The target is a polymerase nucleotidyl transferase domain-containing protein from Bacteria, and the binder is a minibinder of 86 residues.

Target sequence: MPAIESIVAALHPQKIILFGSYACGNPTPDSDVDLLIIMETTDPPTERFMKVARLLRPRLFPVDIVVYTPQEIEEALKHNNAFIREICTRGITLYERS
Starting binder sequence: NKLSDKEMKEMEKLIEKFFKKVFKETEDIEDEDEVYDILFKPLSKLAAKLLKKIDDPEDYIKLMKIFSRNFDEFIDKLEEKRRERQ

Folding the sequences together gives this model.
């Protein structure tokens, strides 16, 4: 997918996971595509979002973007956060760095 | 600690109001990079204020999705305005 290739080339993420209704097989015509991007960064959340959003212009479909660092994911999983665990186990990995 | 539905709705209204205000300030600007330059700092300040109140990853993702959807709508409206001027 061209959008994934652009993100990988510019930001060098560890992983990109599709989650939400598209990953669970229940999308509606109004459903957004939910992407979790896992990458090393010291940026605040809005700077992370803006960098990805600029790479995805012009958009062909609605996309919701959330960026976590690997450490933030580890912390959520260590505390047994059910929501993050569901994304990591039931989400569809679109890209993972070897 | 999770946010109540009321608290999340209040944050959503603040985000919507922010983008409506910025749209009025930027709708006649042709250069999209100039719009991003105007938007970036005020958006980061708003997000920082709202995210300070969020500890739960689910609430964090909900809020970021609200930002993302409002941002996409904002850009779509700007592009529509630009087409109308042609």
């Amino acid at each position: 997918m061209p959008a994934i290739e652009s993100i990988v080339a510019a930001l060098h993420p560890q992983k990109i996971i599709l989650f939400g209704s598209y990953a669970c097989g229940n999308p509606t015509p109004d459903s957004d595509v939910d992407l979790l991007i896992i990458m090393e960064t010291t940026d605040p959340p809005t700077e992370r979002f803006m960098k990805v959003a600029r790479l995805l212009r012009p958009r062909l479909f609605p996309v919701d973007i959330v960026v976590y660092t690997p450490q933030e994911i580890e912390e959520a999983l260590k505390h047994n956060n059910a929501f993050i665990r569901e994304i990591c186990t039931r989400g569809i990995t679109l890209y993972e760095r070897s | 600690n999770k946010l109540s539905d009321k608290e999340m709705k209040e944050m959503e209204k603040l985000i919507e109001k922010f983008f409506k205000k910025v749209f009025k300030e930027t709708e006649d600007i042709e250069d999209e990079d100039e719009v991003y330059d105007i938007l970036f700092k005020p958006l980061s300040k708003l997000a920082a204020k709202l995210l300070k109140k969020i500890d739960d990853p689910e609430d964090y993702i909900k809020l970021m999705k609200i930002f993302s959807r409002n941002f996409d709508e904002f850009i779509d409206k700007l592009e529509e305005k630009r087409r109308e001027r042609q």

Everything here, structures and outcomes alike, is computed; no assay has tested any of it.

Where does the binder sit? Its helices 2 and 3 lie against a mixed surface of the target. One part is greasy: Pro45, Phe49, Met50 and Ala53, with Val66, Tyr68, Phe83 and Ile84 nearby. Around it are charges: the basic Arg54, Arg57 and Arg59, and the acidic Asp32, Asp34, Glu47 and Asp64. In the starting model, the binder's Glu32, Asp33, Asp72 and Glu79 form salt bridges with the arginines, while its Lys65 and Arg69 pair with the aspartates. Its Tyr60, Ile61 and Phe71 cover greasy patches.

I'm worried that three swaps made together, tyrosine 36 to phenylalanine, methionine 64 to phenylalanine and isoleucine 75 to phenylalanine, might wreck binding. Should I be?

No, the trio is predicted to improve it, and all three swaps carry forward. On helix 2, residue 36 keeps its contact with the target's Arg54 but loses Met50. On helix 3, Phe64 keeps Pro45 and adds Phe49, while residue 75 still touches Arg57. The extra aromatic surface may help, but the swaps came together, so none can claim the credit.

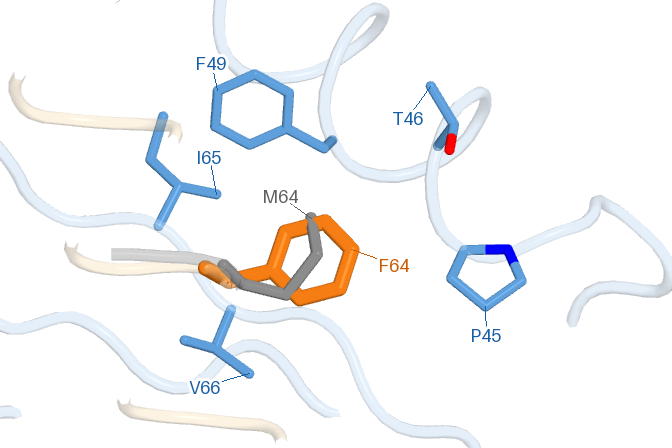
Close-up of methionine 64 to phenylalanine, with the old side chain in gray, the new one in orange and target residues including Pro45, Phe49 and Val66 in blue. Dashes in these pictures mark polar contacts in a single prediction; the text counts only contacts that most of the models share.

Quick sanity check on glutamate 58 to lysine: gain, loss, or wash?

Loss, and a large one by prediction, so the incumbent stays. Glu58, on helix 3, touches the target's Phe83. The variant's complex can't be modelled with confidence, so there are no new contacts to read. The swap reverses a charge, but the old contact alone doesn't explain so big a drop.

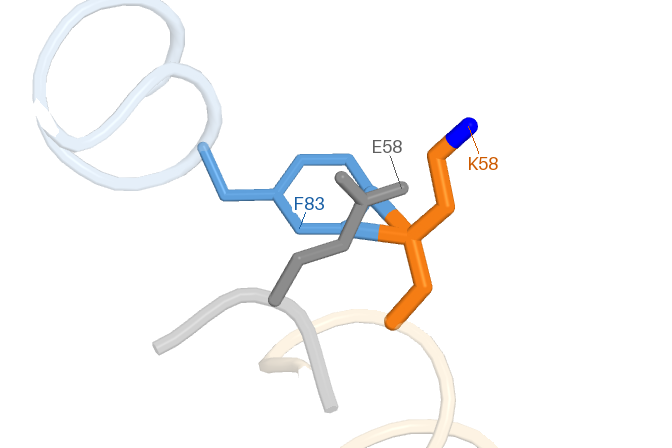
Close-up of glutamate 58 to lysine beside the target's Phe83.

I'd be very thankful if you could tell me whether the tyrosine 60 to phenylalanine variant loses or gains affinity relative to the incumbent.

It loses affinity, by a wide margin in the prediction, and is dropped. Tyr60 on helix 3 lies against the target's Pro45, Val66 and Tyr68. Phenylalanine keeps the ring and removes only the hydroxyl, so that small polar group probably matters, though the model of the variant is too uncertain to show how.

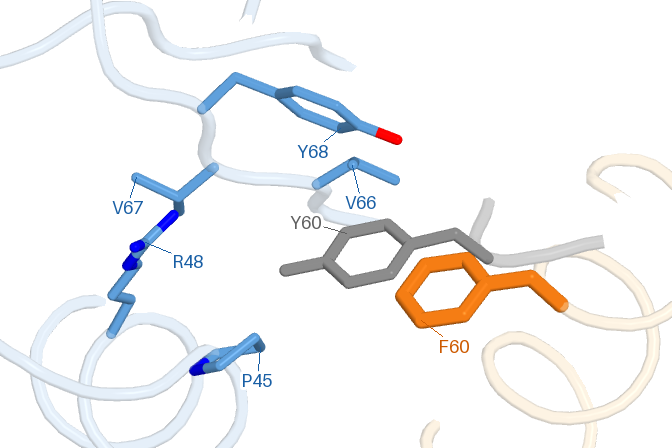
Close-up of tyrosine 60 to phenylalanine, with the target's Pro45, Val66, Val67 and Tyr68 among the residues drawn.

Is this binder improved by phenylalanine 36 to isoleucine?

It appears not; binding is predicted to be far worse, and Phe36 stays. In the incumbent, this helix 2 residue rests on the target's Arg54. Isoleucine is also greasy but has no aromatic ring, and a flat ring is a good partner for arginine's charged group. That is a likely reason, not a demonstrated one, since the variant has no reliable pose.

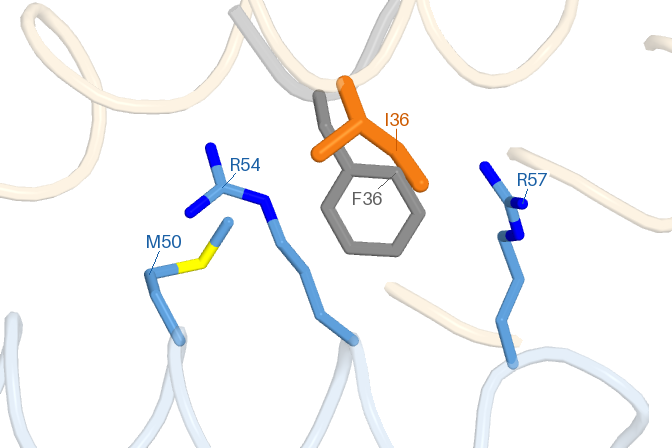
Close-up of phenylalanine 36 to isoleucine near the target's Met50, Arg54 and Arg57.

I'm worried that combining phenylalanine 36 to glutamate, serine 68 to phenylalanine and phenylalanine 75 to tyrosine might wreck binding. Should I be?

Yes, binding is predicted to worsen, and the incumbent is kept. Before the swaps, Phe36 touches the target's Arg54 and Phe75 touches Arg57. Ser68, on helix 3, contacts Phe49 and Asp64 and hydrogen-bonds to the backbone of Ile65. Phenylalanine can't make that side-chain hydrogen bond, which may contribute, but the trio can't be untangled and its pose is unclear.

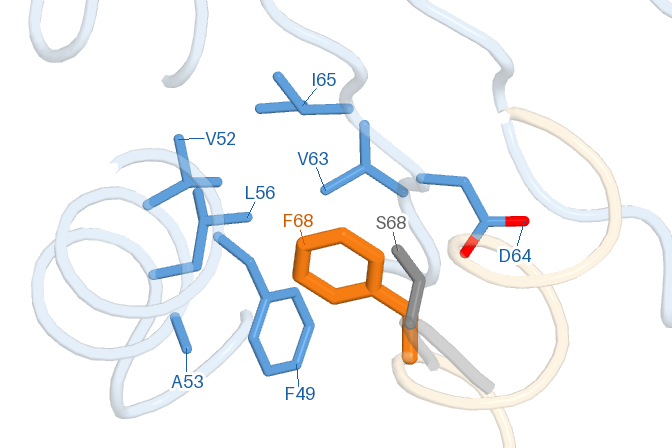
Close-up of serine 68 to phenylalanine, with the target's Phe49, Asp64 and Ile65 among the residues drawn.

Quick sanity check on isoleucine 61 to methionine: gain, loss, or wash?

Loss, again a large one in the prediction, so Ile61 remains. It sits on helix 3 against the target's Phe19, Val66 and Phe83. Methionine is greasy too, so greasiness alone isn't enough; its longer, unbranched chain may fit this spot less well. The new arrangement can't be modelled reliably.

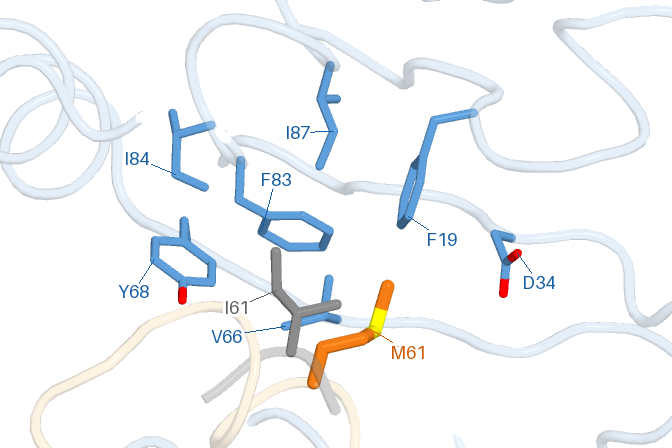
Close-up of isoleucine 61 to methionine, with the target's Phe19, Val66 and Phe83 among the residues drawn.

I'd be very thankful if you could tell me whether the proline 57 to alanine variant loses or gains affinity relative to the incumbent.

It loses affinity, and the predicted drop is large; the swap is discarded. Pro57, at the start of helix 3, packs against the target's Asn81 and Ile84. Alanine is smaller and less rigid, so it probably covers less of that surface, although no dependable pose confirms this.

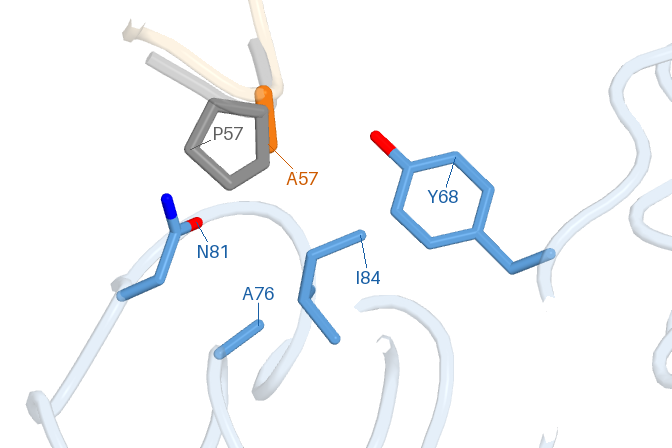
Close-up of proline 57 to alanine near the target's Asn81 and Ile84.

Is this binder improved by phenylalanine 36 to glutamate, serine 44 to histidine and phenylalanine 71 to histidine, all at once?

It appears not; binding is predicted to be much worse, and none of the three is kept. Phe36 contacts the target's Arg54, Ser44 on helix 2 contacts Thr46, and Phe71 on helix 3 covers Phe49, Met50 and Ala53. Histidine is more polar than phenylalanine and may suit that last, greasy patch poorly. The loss belongs to the set, though, and its pose is unresolved.

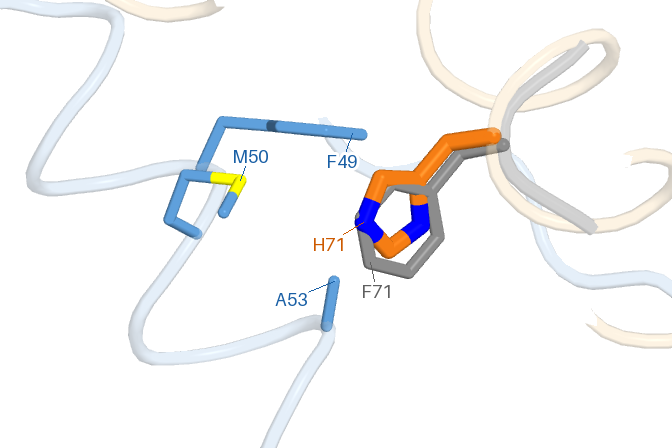
Close-up of phenylalanine 71 to histidine, with the variant laid onto the earlier design's pose, near the target's Phe49, Met50 and Ala53.

I'm worried that glutamate 58 to glutamine might wreck binding. Should I be?

Yes, binding is predicted to become far worse, so Glu58 stays. Glutamine is nearly the same size and still polar; what it lacks is the negative charge. Lysine lacks it too, which suggests the charge matters here. Yet the only contact listed for Glu58 is the target's Phe83, which leaves the reason open.

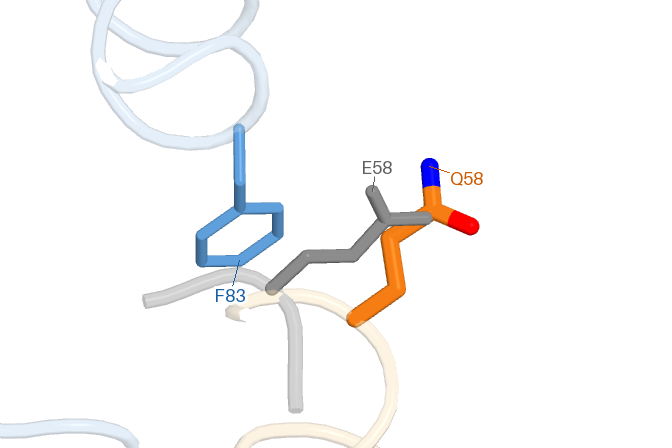
Close-up of glutamate 58 to glutamine beside the target's Phe83.

Quick sanity check on serine 44 to glutamate, tyrosine 60 to leucine and phenylalanine 71 to tyrosine together: gain, loss, or wash?

Loss, by prediction, and the incumbent is unchanged. The starting contacts are Ser44 with the target's Thr46, Tyr60 with Pro45, Val66 and Tyr68, and Phe71 with Phe49, Met50 and Ala53. Leucine 60 removes the hydroxyl that phenylalanine 60 also lacked, making it a suspect, but this group can't assign blame, and its modelled pose isn't trustworthy.

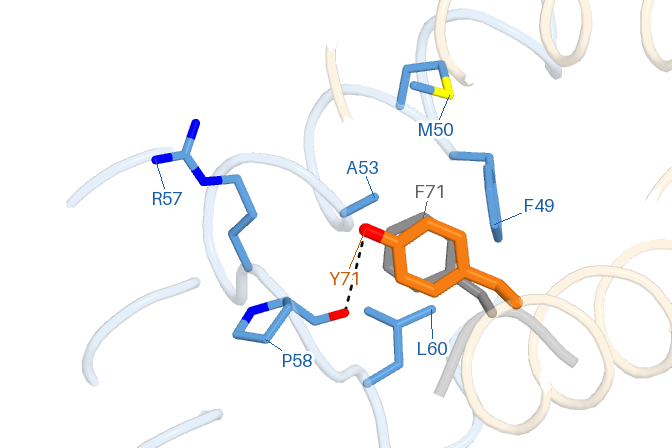
Close-up of phenylalanine 71 to tyrosine, with the target's Phe49, Met50 and Ala53 among the residues drawn.

I'd be very thankful if you could tell me whether the variant with tyrosine 60 to phenylalanine, isoleucine 61 to methionine and phenylalanine 75 to tyrosine loses or gains affinity relative to the incumbent.

It loses affinity, heavily so in the prediction, and the incumbent holds. The first two swaps each did badly alone, so a poor result together is unsurprising. Tyrosine 75, at a position that touches the target's Arg57, can't be judged from this set, and again no firm pose emerges.

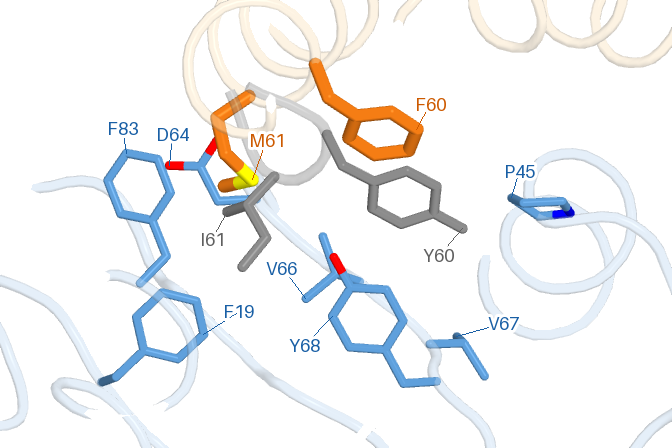
Close-up of isoleucine 61 to methionine and tyrosine 60 to phenylalanine, with the target's Phe19, Pro45, Val66, Tyr68 and Phe83 among the residues drawn.

Is this binder improved by phenylalanine 40 to histidine?

It appears so, and by a large predicted margin; His40 joins the incumbent. On helix 2, Phe40 packed against the target's Glu47 and Met50. His40 still packs on Met50 and now hydrogen-bonds to Glu47, a polar partnership phenylalanine's side chain can't offer, which probably helps. Elsewhere, Tyr60 gains a hydrogen bond to the backbone of Val67 and Ile61 reaches Tyr68, while the binder's Asp76 loses its salt bridge with Arg57.

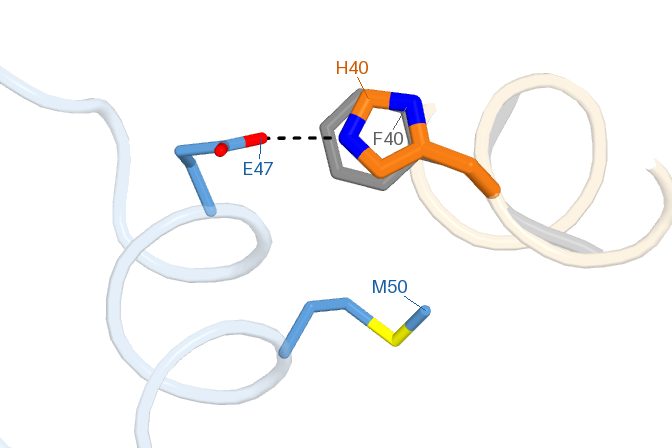
Close-up of phenylalanine 40 to histidine near the target's Glu47 and Met50.

I'm worried that glutamate 27 to lysine might wreck binding. Should I be?

No, it is predicted to leave binding about the same, and the swap isn't adopted. Residue 27 lies in a loop and has no steady contact with the target before or after. Reversing a charge that far from the interface plausibly matters little.

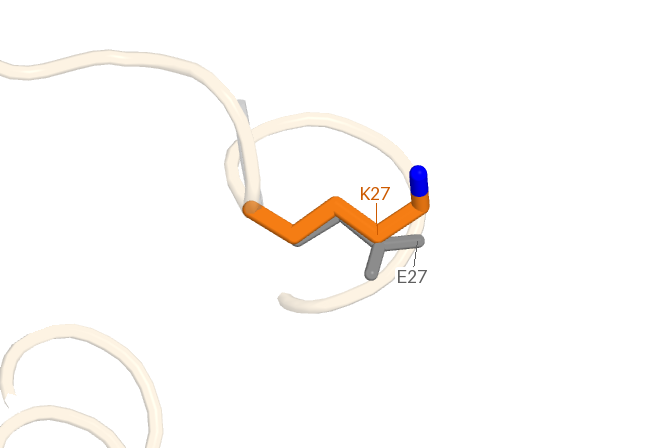
Close-up of glutamate 27 to lysine, with no target residue close enough to be drawn.

Quick sanity check on serine 68 to glycine: gain, loss, or wash?

Loss, a large one by prediction, so Ser68 stays. Ser68 packs on the target's Asp64 and hydrogen-bonds to the backbone of Ile65. Glycine has no side chain to do either, and keeps only a marginal contact with Phe49. Other links disappear too: Ile61 with Tyr68, Asp72 with the backbone of Val63, and Glu79 with Arg57.

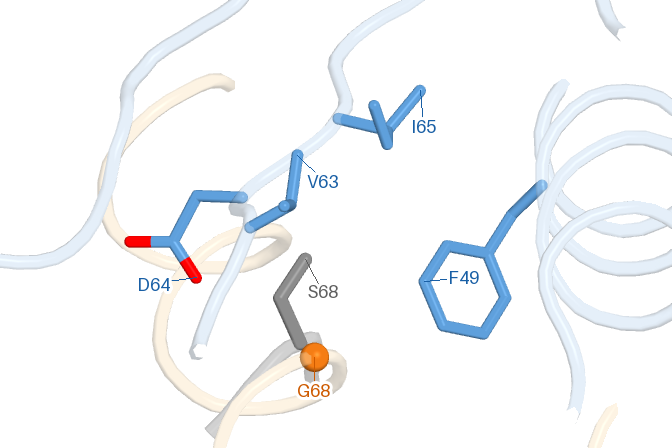
Close-up of serine 68 to glycine near the target's Phe49, Val63, Asp64 and Ile65.

I'd be very thankful if you could tell me whether the isoleucine 61 to histidine variant loses or gains affinity relative to the incumbent.

It loses affinity, with a large predicted drop, and isn't kept. His61 still touches the target's Phe19, Val66 and Phe83 but no longer Tyr68. Tyr60 also loses its hydrogen bond to the backbone of Val67. Like methionine, histidine lacks isoleucine's compact, branched shape, which may be what this greasy spot needs.

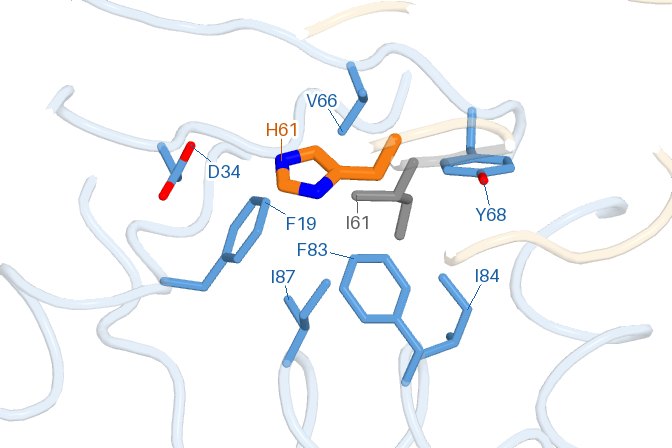
Close-up of isoleucine 61 to histidine, with the target's Phe19, Val66, Tyr68 and Phe83 among the residues drawn.

Is this binder improved by histidine 40 to leucine, leucine 46 to valine and serine 68 to asparagine in one go?

It appears not; binding is predicted to be far worse, and the incumbent stands. Leu40 packs on the target's Glu47 and Met50 but loses the hydrogen bond to Glu47, a plausible part of the cost. Residue 46 has no steady target contact either way. Asn68 actually gains contacts, including a hydrogen bond to Arg59, so more contacts don't guarantee a better prediction. The three effects can't be separated.

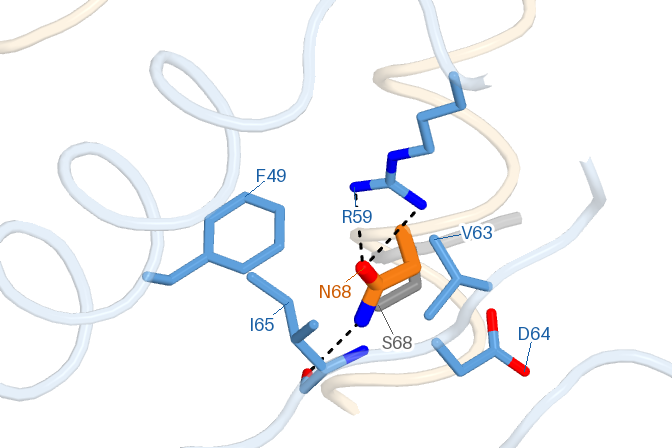
Close-up of serine 68 to asparagine near the target's Phe49, Arg59, Asp64 and Ile65.

So which design comes out on top? It is the one carrying Phe36, His40, Phe64 and Phe75, predicted to bind far better than the start.

Final binder sequence: NKLSDKEMKEMEKLIEKFFKKVFKETEDIEDEDEVFDILHKPLSKLAAKLLKKIDDPEDYIKLFKIFSRNFDEFFDKLEEKRRERQ

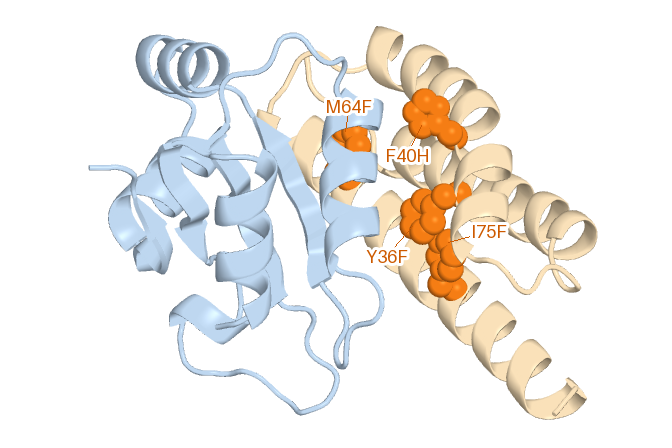
The whole final complex, with the target in pale blue, the binder in pale orange and the side chains that differ from the start as orange spheres.

What does this target want from a binder? On helix 2, the predictions favor an aromatic residue at 36, beside the target's Arg54, and histidine at 40, where it can hydrogen-bond to Glu47 and still cover Met50. On helix 3, they favor Pro57, Glu58, Tyr60 with its hydroxyl, Ile61 and Ser68. Each of these lost heavily in at least one single swap, though the reason for Glu58 remains unclear.

Other positions deserve more caution. Phenylalanines at 64 and 75 arrived in a winning group, so their separate value is unknown. Ser44 and Phe71 were changed only within losing groups; keeping them is sensible but unproven.

What should be avoided? The predictions disfavor losing the negative charge at 58, trimming 57 to alanine or 68 to glycine, and replacing Ile61 with methionine or histidine. Keeping the acidic residues that face the target's arginines, and the basic ones that face its aspartates, also fits the final model, although no swap tested those pairs directly.